The target was the putative Se/S carrier protein-like domain-containing protein from Clostridia.

Target sequence: MTYYIIVFKNTYDAMSAEKKLNELKYNFKIMPTPTSITMSCGICVRIDSEDEIKSILNQEILEYKNIYLRENGEYILINE

Starting nanobody, numbered sequentially rather than by an antibody scheme: QVQLQESGGGLVQAGGSLRLSCAASGSDIASYDIGWYRQAPGKQREFVAISGDGFTYYAGSVKGRFTISRDNAKNTVYLQMNSLEPEDTAVYYCNVWTEDEDYWGQGTQVTVSA

Computed backbone of the complex, before any changes:
Amino acid sequence: MTYYIIVFKNTYDAMSAEKKLNELKYNFKIMPTPTSITMSCGICVRIDSEDEIKSILNQEILEYKNIYLRENGEYILINE
Amino acid sequence: QVQLQESGGGLVQAGGSLRLSCAASGSDIASYDIGWYRQAPGKQREFVAISGDGFTYYAGSVKGRFTISRDNAKNTVYLQMNSLEPEDTAVYYCNVWTEDEDYWGQGTQVTVSA
């Protein structure tokens, strides 16, 4: 299964992102942050759509730590 | 191939309590992360609560009022809802997932009257 996750430094940023993405009607899911990703908030945002993740990044609407791609059983860092 | 069935919804007056149940079959929920979401008419489905290994998180609007839990022996997930308000009215969905699998129930209606 392939999807993107947006990872945050703290809970405030994660919950602010949830609110903003919901208001803008993006398709996303809140999920637990994978344990292999450290120094981060324990929850993250999952985005399945490549078009939506690109839109979110281009609009610069979130404070986030990193973005990963889930692919072939691994989380691949794709942005800072 | 996990099958989920929510129950426990209904009509309740503001200030009241309900306990939702989500019974799973086809697989053991001990292997999954568990969440509750809700959807009011004409609105997008929104996050309510998540339970994983050793942690829980709640949406700000329900924190302190709602409690997610699980009973692995009964293969069941619960959402205890206290101090209900009319804005809590929605269809509530349970969701179980791994990093590669994602399953949803059909939902149970909760209606909170003033």
């Amino acid at each position: 299964m392939t999807y993107y996750i947006i990872v945050f430094k703290n809970t405030y940023d994660a919950m602010s992102a949830e609110k903003k993405l919901n208001e803008l009607k993006y398709n996303f899911k809140i999920m637990p942050t994978p344990t292999s990703i450290t120094m981060s908030c324990g929850i993250c945002v999952r985005i399945d759509s490549e078009d939506e993740i690109k839109s979110i990044l281009n609009q610069e609407i979130l404070e986030y730590k990193n973005i990963y791609l889930r692919e072939n059983g691994e989380y691949i860092l794709i942005n800072e | 191939q996990v099958q989920l069935q929510e129950s426990g919804g209904g009509l309740v007056q503001a200030g009241g309590s309900l306990r939702l149940s989500c019974a799973a079959s086809g697989s053991d929920i001990a292997s999954y992360d568990i969440g509750w979401y809700r959807q009011a008419p004409g609105k997008q489905r929104e996050f309510v609560a998540i339970s994983g290994d050793g942690f829980t998180y709640y949406a700000g609007s329900v924190k302190g009022r709602f409690t997610i839990s699980r009973d692995n022996a009964k293969n069941t997930v619960y959402l205890q809802m206290n101090s209900l308000e009319p804005e809590d009215t929605a269809v509530y969905y349970c969701n179980v997932w791994t990093e590669d699998e994602d399953y949803w129930g059909q939902g149970t209606q909760v209606t909170v009257s003033a």

All structures and effects described here were computed, with outcomes judged from interface scores, and none was measured in an experiment.

## Design 1

With Y57H, Y58F and E99D, the modelled interface deteriorated. Binder Tyr57 had rested against target Gly42 and Ile43, while Tyr58 only grazed target Met15. Binder Glu99 had formed a salt bridge to target Arg70, which the shorter aspartate may struggle to reach. The variant could not be placed reliably, so its contacts were unknown.

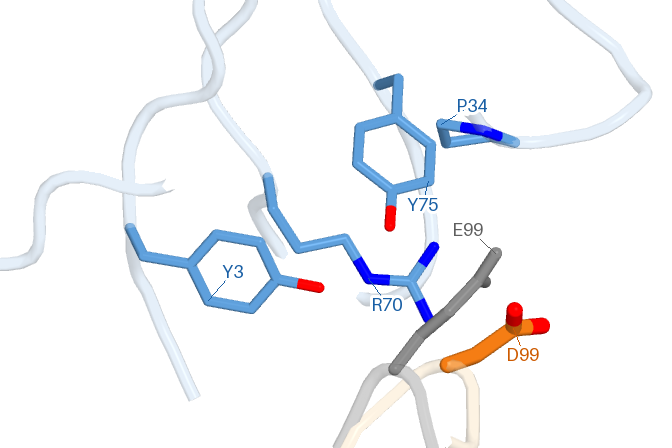
Substitution E99D, with the old side chain in gray, the new one in orange, and target Tyr3, Arg70 and Tyr75 in blue. Dashes in these pictures mark polar contacts in a single prediction; the discussion ignores those that don't recur across predictions.

## Design 2

A30S, G52A and W97F gave a design predicted to bind better than the starting nanobody, and it became the parent sequence. The new methyl group of binder Ala52, in CDR2, met target Pro32. In CDR3, Phe97 also touched that proline, whereas tryptophan had spanned target Lys29, Met31 and Pro32. Binder Ser30 made no lasting contact, but binder Asp102 gained a salt bridge to target Arg46. A closer nonpolar fit around the proline may have helped, although no substitution was tested alone.

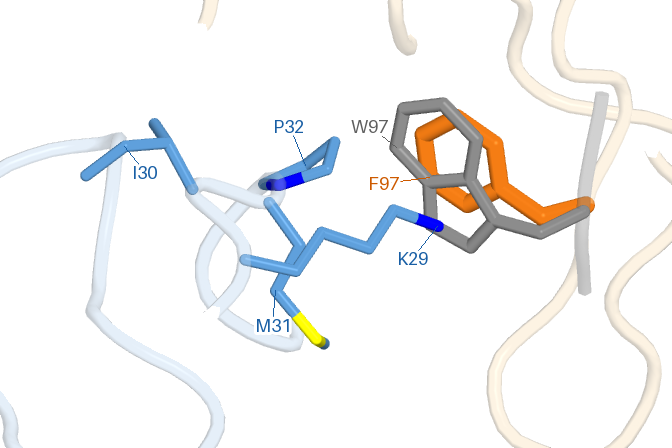
Substitution W97F beside target Lys29, Ile30, Met31 and Pro32.

## Design 3

N95S, D100Y and D102E were expected to reduce affinity greatly. All three altered polar CDR3 contacts: binder Asn95 had hydrogen-bonded to target Lys29, binder Asp100 had paired with target Arg70, and binder Asp102 with target Lys29 and Arg46. No dependable binding mode emerged. Removing one negative charge and displacing another plausibly spoiled the match with these basic residues.

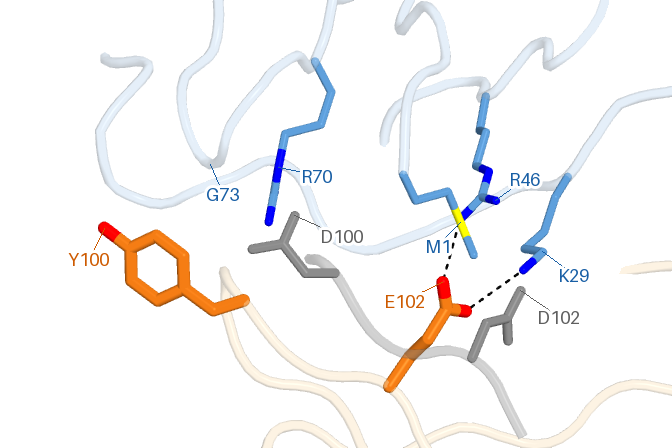
Substitutions D102E and D100Y with target Lys29, Arg46 and Arg70.

## Design 4

The combination N95Q, E99V and D100F was far inferior to the parent sequence by the score. It lengthened the amide that had bonded to target Lys29 and removed both acidic partners of target Arg70. The new geometry was uncertain, but neither valine nor phenylalanine can form a salt bridge, which is a likely reason for the loss.

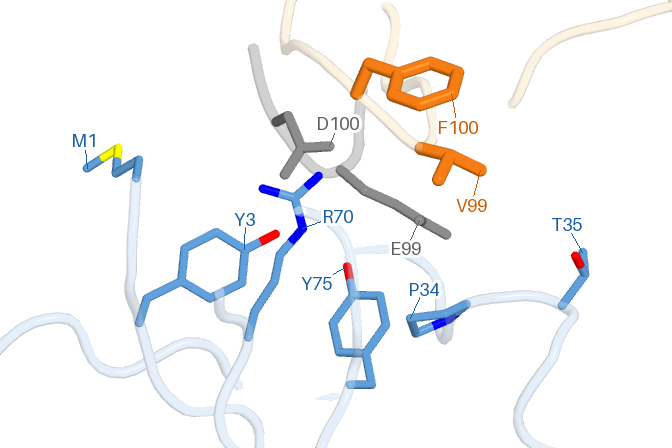
Substitutions E99V and D100F near target Tyr3, Arg70 and Tyr75.

## Design 5

After D53S, Y57N and D100Q, the modelled interface deteriorated sharply, leaving no trustworthy arrangement of the complex. Binder Asp53 had only brushed target Thr35, so the other changes are stronger suspects. Asparagine offers much less surface than tyrosine to target Gly42 and Ile43, and glutamine lacks the charge that had attracted target Arg70.

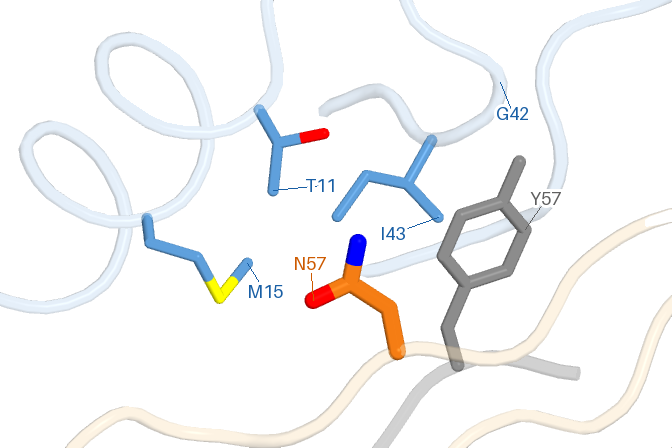
Substitution Y57N with target Met15, Gly42 and Ile43.

## Design 6

A nanobody carrying I50R, D100L and D102H was predicted to bind much worse. Binder Ile50, in CDR2, had lain across target Ile30, Met31 and Pro32, a nonpolar stretch poorly suited to a long, charged arginine. Two CDR3 carboxylates that had formed salt bridges were removed as well. Either change in chemistry could explain why the binder found no convincing position.

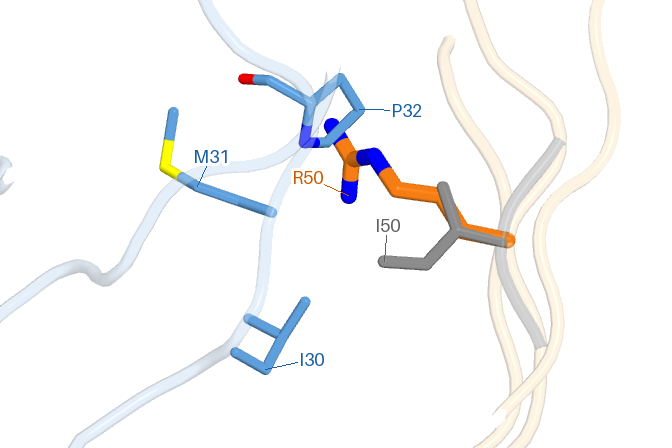
Substitution I50R, overlaid on the parent's pose, with target Ile30, Met31 and Pro32.

## Design 7

D53Q, Y57H and D102G were expected to reduce affinity substantially, and the new contacts could not be established. Glycine removed the side chain that had bridged target Lys29 and Arg46, while histidine replaced the tyrosine beside target Gly42 and Ile43 with a smaller, more polar ring. Y57H had also appeared in design 1, casting suspicion on it without isolating its effect.

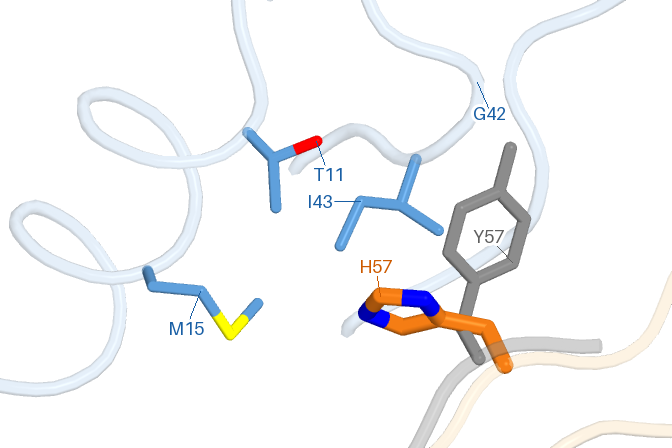
Substitution Y57H, overlaid on the parent's pose, with target Met15, Gly42 and Ile43.

## Design 8

Y57G, E99A and E101R made the design markedly inferior by the score. Binder Tyr57 lost its entire side chain, and binder Glu99 lost the atoms that had engaged target Arg70 and Tyr75. Binder Glu101 had scarcely reached target Met1, but arginine there would make CDR3 less negative beside a basic surface. These remain inferences, since the complex was not modelled reliably.

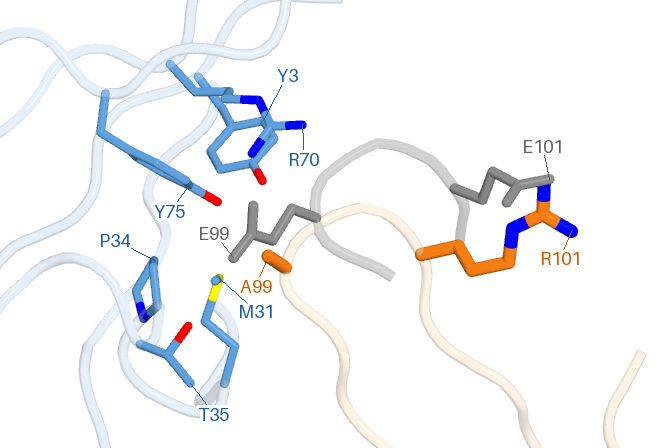
Substitutions E99A and E101R near target Tyr3, Arg70 and Tyr75.

## Design 9

With D53H, N95Q and D102G, the design was essentially unchanged by the score, and the parent sequence was retained. Binder Gln95 and Gly102 gave up the bonds to target Lys29 and Arg46, and some framework packing disappeared. However, binder His53 settled against target Pro32 and Gly42 and hydrogen-bonded to the backbone of target Thr33. The backbone of binder Asp100 also bonded to target Arg46. The gains apparently offset the losses, so Asn95 and Asp102 were replaceable in this setting.

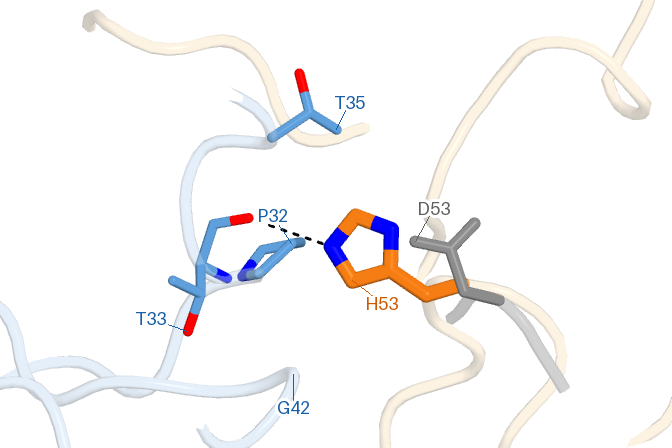
Substitution D53H, with the parent superimposed on the new pose, beside target Pro32, Thr33 and Gly42.

## Design 10

D53P, F97Y and D100N were predicted to make binding much worse, and no credible complex resulted. Proline may have distorted CDR2, and tyrosine added a hydroxyl to the ring that had touched target Pro32. Asparagine preserved the shape of binder Asp100 but not the charge needed for its salt bridge with target Arg70.

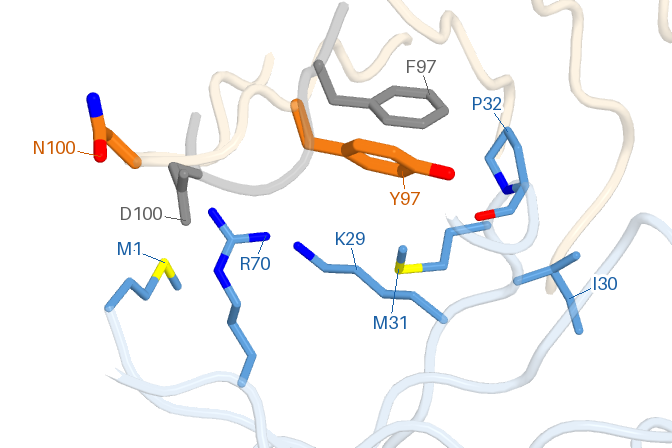
Substitutions F97Y and D100N with target Met31, Pro32 and Arg70.

## Design 11

The modelled interface deteriorated severely with I50V, N95Q and D100E. Each substitution kept its chemical class but changed length by one carbon. Valine may have covered target Ile30, Met31 and Pro32 less fully, while the longer polar side chains may have been misaligned with target Lys29 and Arg70. Without a reliable structure, the size of the loss remained unexplained.

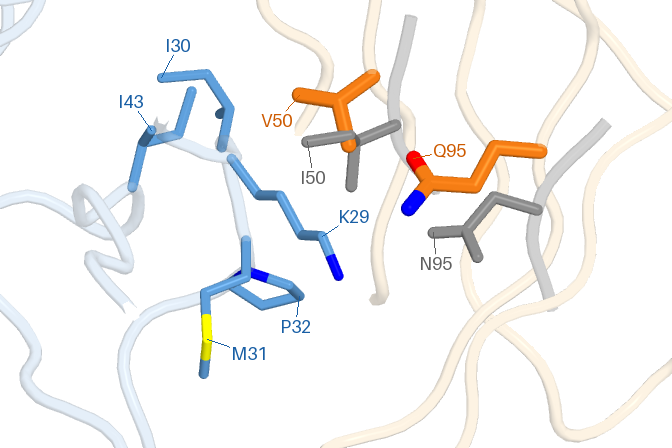
Substitutions I50V and N95Q along target Lys29, Ile30, Met31 and Pro32.

## Design 12

S31T, D53I and F55L were expected to enhance affinity, and all three entered the parent sequence. Binder Phe55 had by then no persistent contact, whereas Leu55 fitted against target Pro32 and Ile43. Binder Thr31 and Ile53 did not engage the target steadily, so the branched leucine offers the most direct explanation, though an unproven one.

Other contacts shifted too. Binder Tyr57 exchanged target Gly42 for Ile30, binder Ile50 lost touch with target Pro32, and binder Glu99 gained a hydrogen bond to target Tyr75.

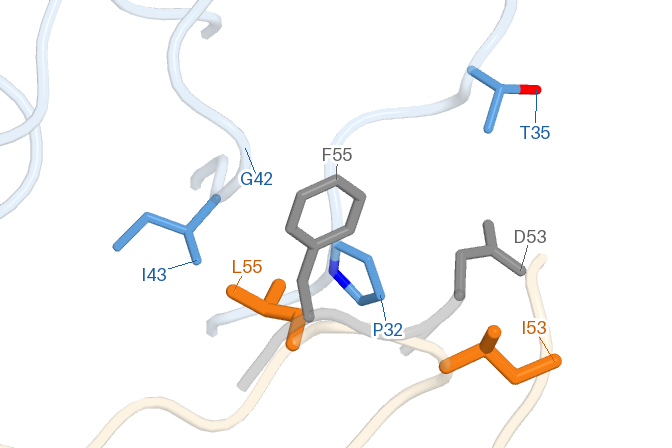
Substitutions F55L and D53I with target Pro32, Thr35, Gly42 and Ile43.

## Design 13

L55F, N95Y and E101F produced a design far inferior by the score. Binder Phe55 touched target Pro32, Gly42 and Ile43, and binder Phe101 stayed peripheral. Binder Tyr95 leaned on target Lys29 instead of hydrogen-bonding to it. Binder Ile50 traded target Ile30 and Met31 for Pro32, and binder Glu99 lost its hydrogen bond to target Tyr75. The added bulk may have shifted the nanobody along the target strand, outweighing the new packing.

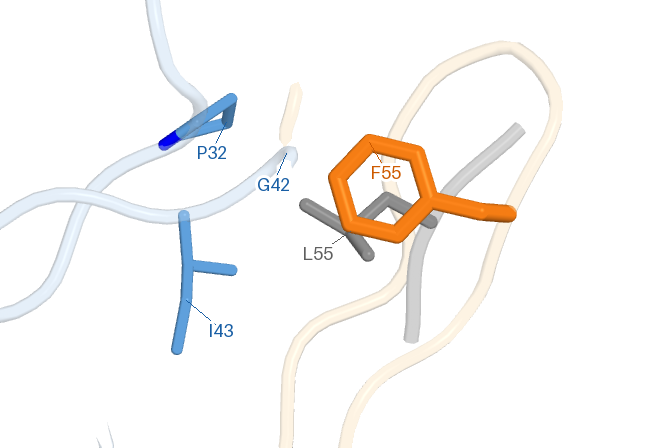
Substitution L55F beside target Pro32, Gly42 and Ile43.

## Design 14

With F97P, E99M and D102N, the nanobody was predicted to bind far worse and could not be positioned with confidence. Proline removed the ring covering target Met31 and Pro32 and may have bent CDR3. The other substitutions neutralized partners of target Arg70, Lys29 and Arg46, so packing and charge pairing probably suffered together.

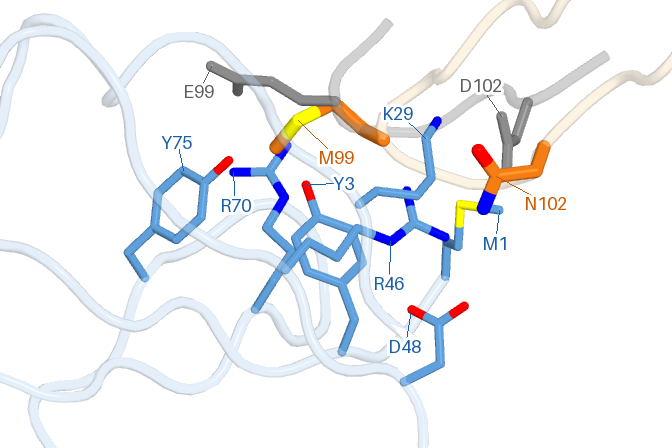
Substitutions E99M and D102N, overlaid on the parent's pose, with target Lys29, Arg46, Arg70 and Tyr75.

## Design 15

A large reduction in affinity was expected from I50P, E99P and D102Y. Binder Glu99 had used its backbone to hydrogen-bond with target Tyr3, and proline, which restricts the backbone and lacks an amide hydrogen, could disturb that arrangement. Binder Pro50 might likewise upset packing against target Ile30 and Met31. Two acidic side chains were also lost, and the binding mode was unresolved.

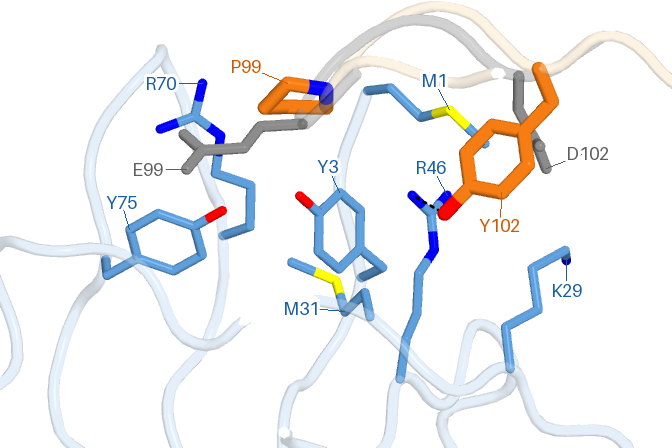
Substitutions E99P and D102Y near target Tyr3, Lys29, Arg46 and Arg70.

## Design 16

Y57M, N95Q and F97L caused the modelled interface to deteriorate greatly. Binder Met57 retained target Met15 and Ile43 but touched Glu18 in place of Ile30. Binder Gln95 made only marginal contact with target Lys29, which also lost its packing with framework Tyr37 and Trp104. Neither Leu97 nor Leu55 of the binder now covered target Pro32. Hydrophobic character alone was apparently insufficient, and the flat rings may have supplied a necessary shape.

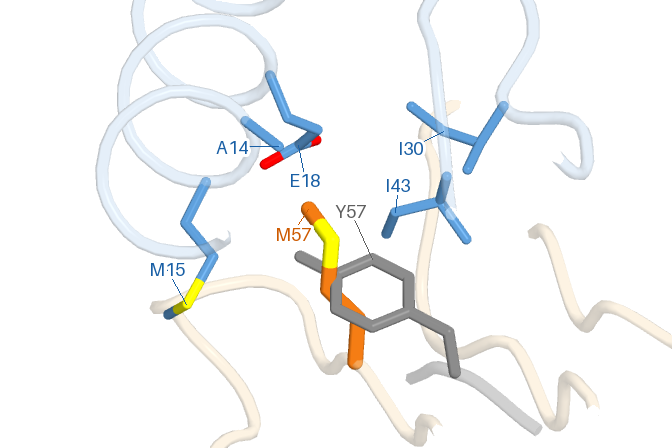
Substitution Y57M among target Met15, Glu18, Ile30 and Ile43.

## Design 17

G54D, T56I and T98S gave a design superior by the score, which became the parent sequence. None of these binder positions held a steady contact before or after substitution, so the contacts do not explain the gain. An indirect effect on the conformation of CDR2 or CDR3 is possible.

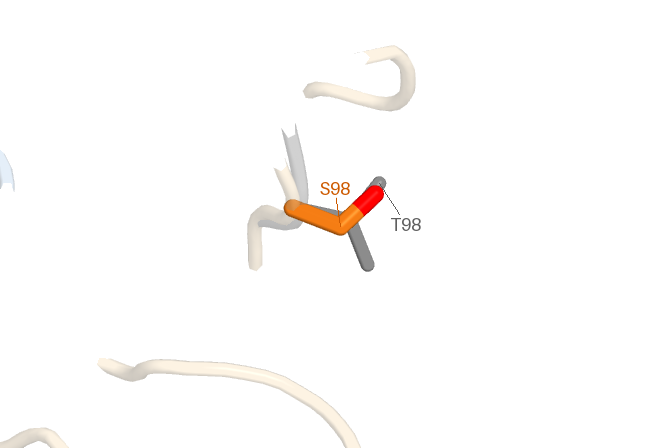
Substitution T98S, with no target residue near enough to be shown.

## Design 18

L55S, Y57F and D102S were predicted to weaken binding greatly, and the resulting geometry was uncertain. Small, polar serine would poorly replace the leucine against target Pro32 and Ile43, or the aspartate paired with target Lys29 and Arg46. Binder Phe57 kept the ring that had met target Met15, Ile30 and Ile43, and any cost of losing its hydroxyl could not be separated from the rest.

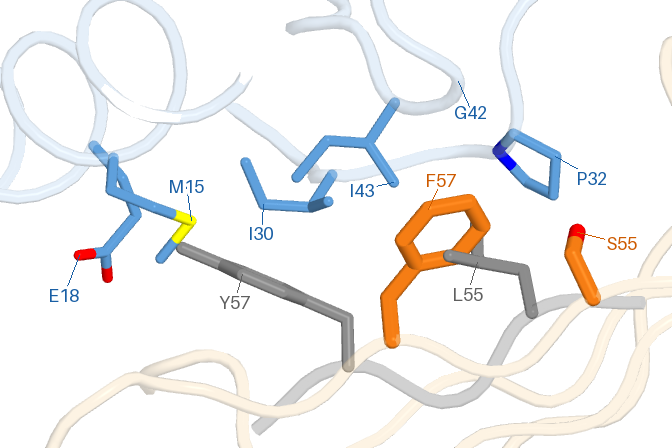
Substitutions Y57F and L55S with target Met15, Ile30, Pro32 and Ile43.

## What the predictions favored

Design 17 was the best overall and was predicted to bind far better than the starting nanobody. It carried A30S, G52A and W97F from design 2, S31T, D53I and F55L from design 12, and its own G54D, T56I and T98S.

Final sequence: QVQLQESGGGLVQAGGSLRLSCAASGSDISTYDIGWYRQAPGKQREFVAISAIDLIYYAGSVKGRFTISRDNAKNTVYLQMNSLEPEDTAVYYCNVFSEDEDYWGQGTQVTVSA

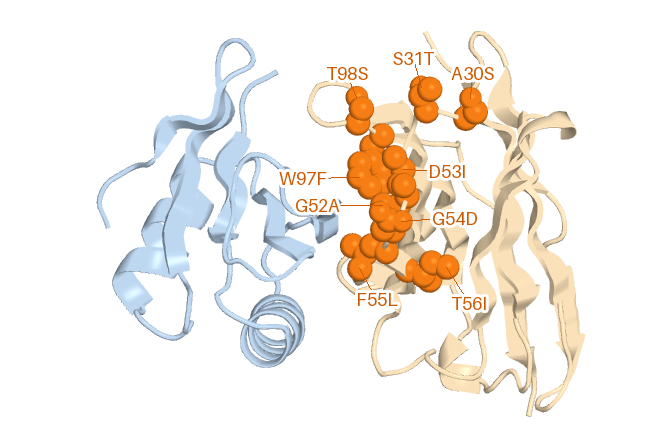
The final complex, with the target in pale blue, the binder in pale orange, and side chains that differ from the start as orange spheres.

The predictions favored closely fitted nonpolar side chains over target Ile30, Met31, Pro32 and Ile43. The binder supplied a small Ala52, branched Ile50 and Leu55, and aromatic Tyr57 and Phe97. Its framework extended the interface through Tyr37, Gln44, Phe47 and Trp104, with Tyr37 hydrogen-bonding to the backbone of target Ile30. These framework residues were never varied, nor was binder Asp33 beside target Pro32.

They also favored an acidic CDR3 facing the target's basic residues. Binder Glu99 and Asp100 paired with target Arg70, and every design that altered either fared worse, although always with other substitutions present. Binder Asn95 and Asp102 engaged target Lys29, with Asp102 also reaching target Arg46. Their replacement was tolerated only when binder His53 added contacts elsewhere.

On this computed evidence, a binder should keep both the charge and the length of those acids, with aromatic rings at positions 57 and 97. Changes to avoid include charge at position 50, small polar residues at 55 or 57, a bulky ring at 95, and proline in the contacting loops.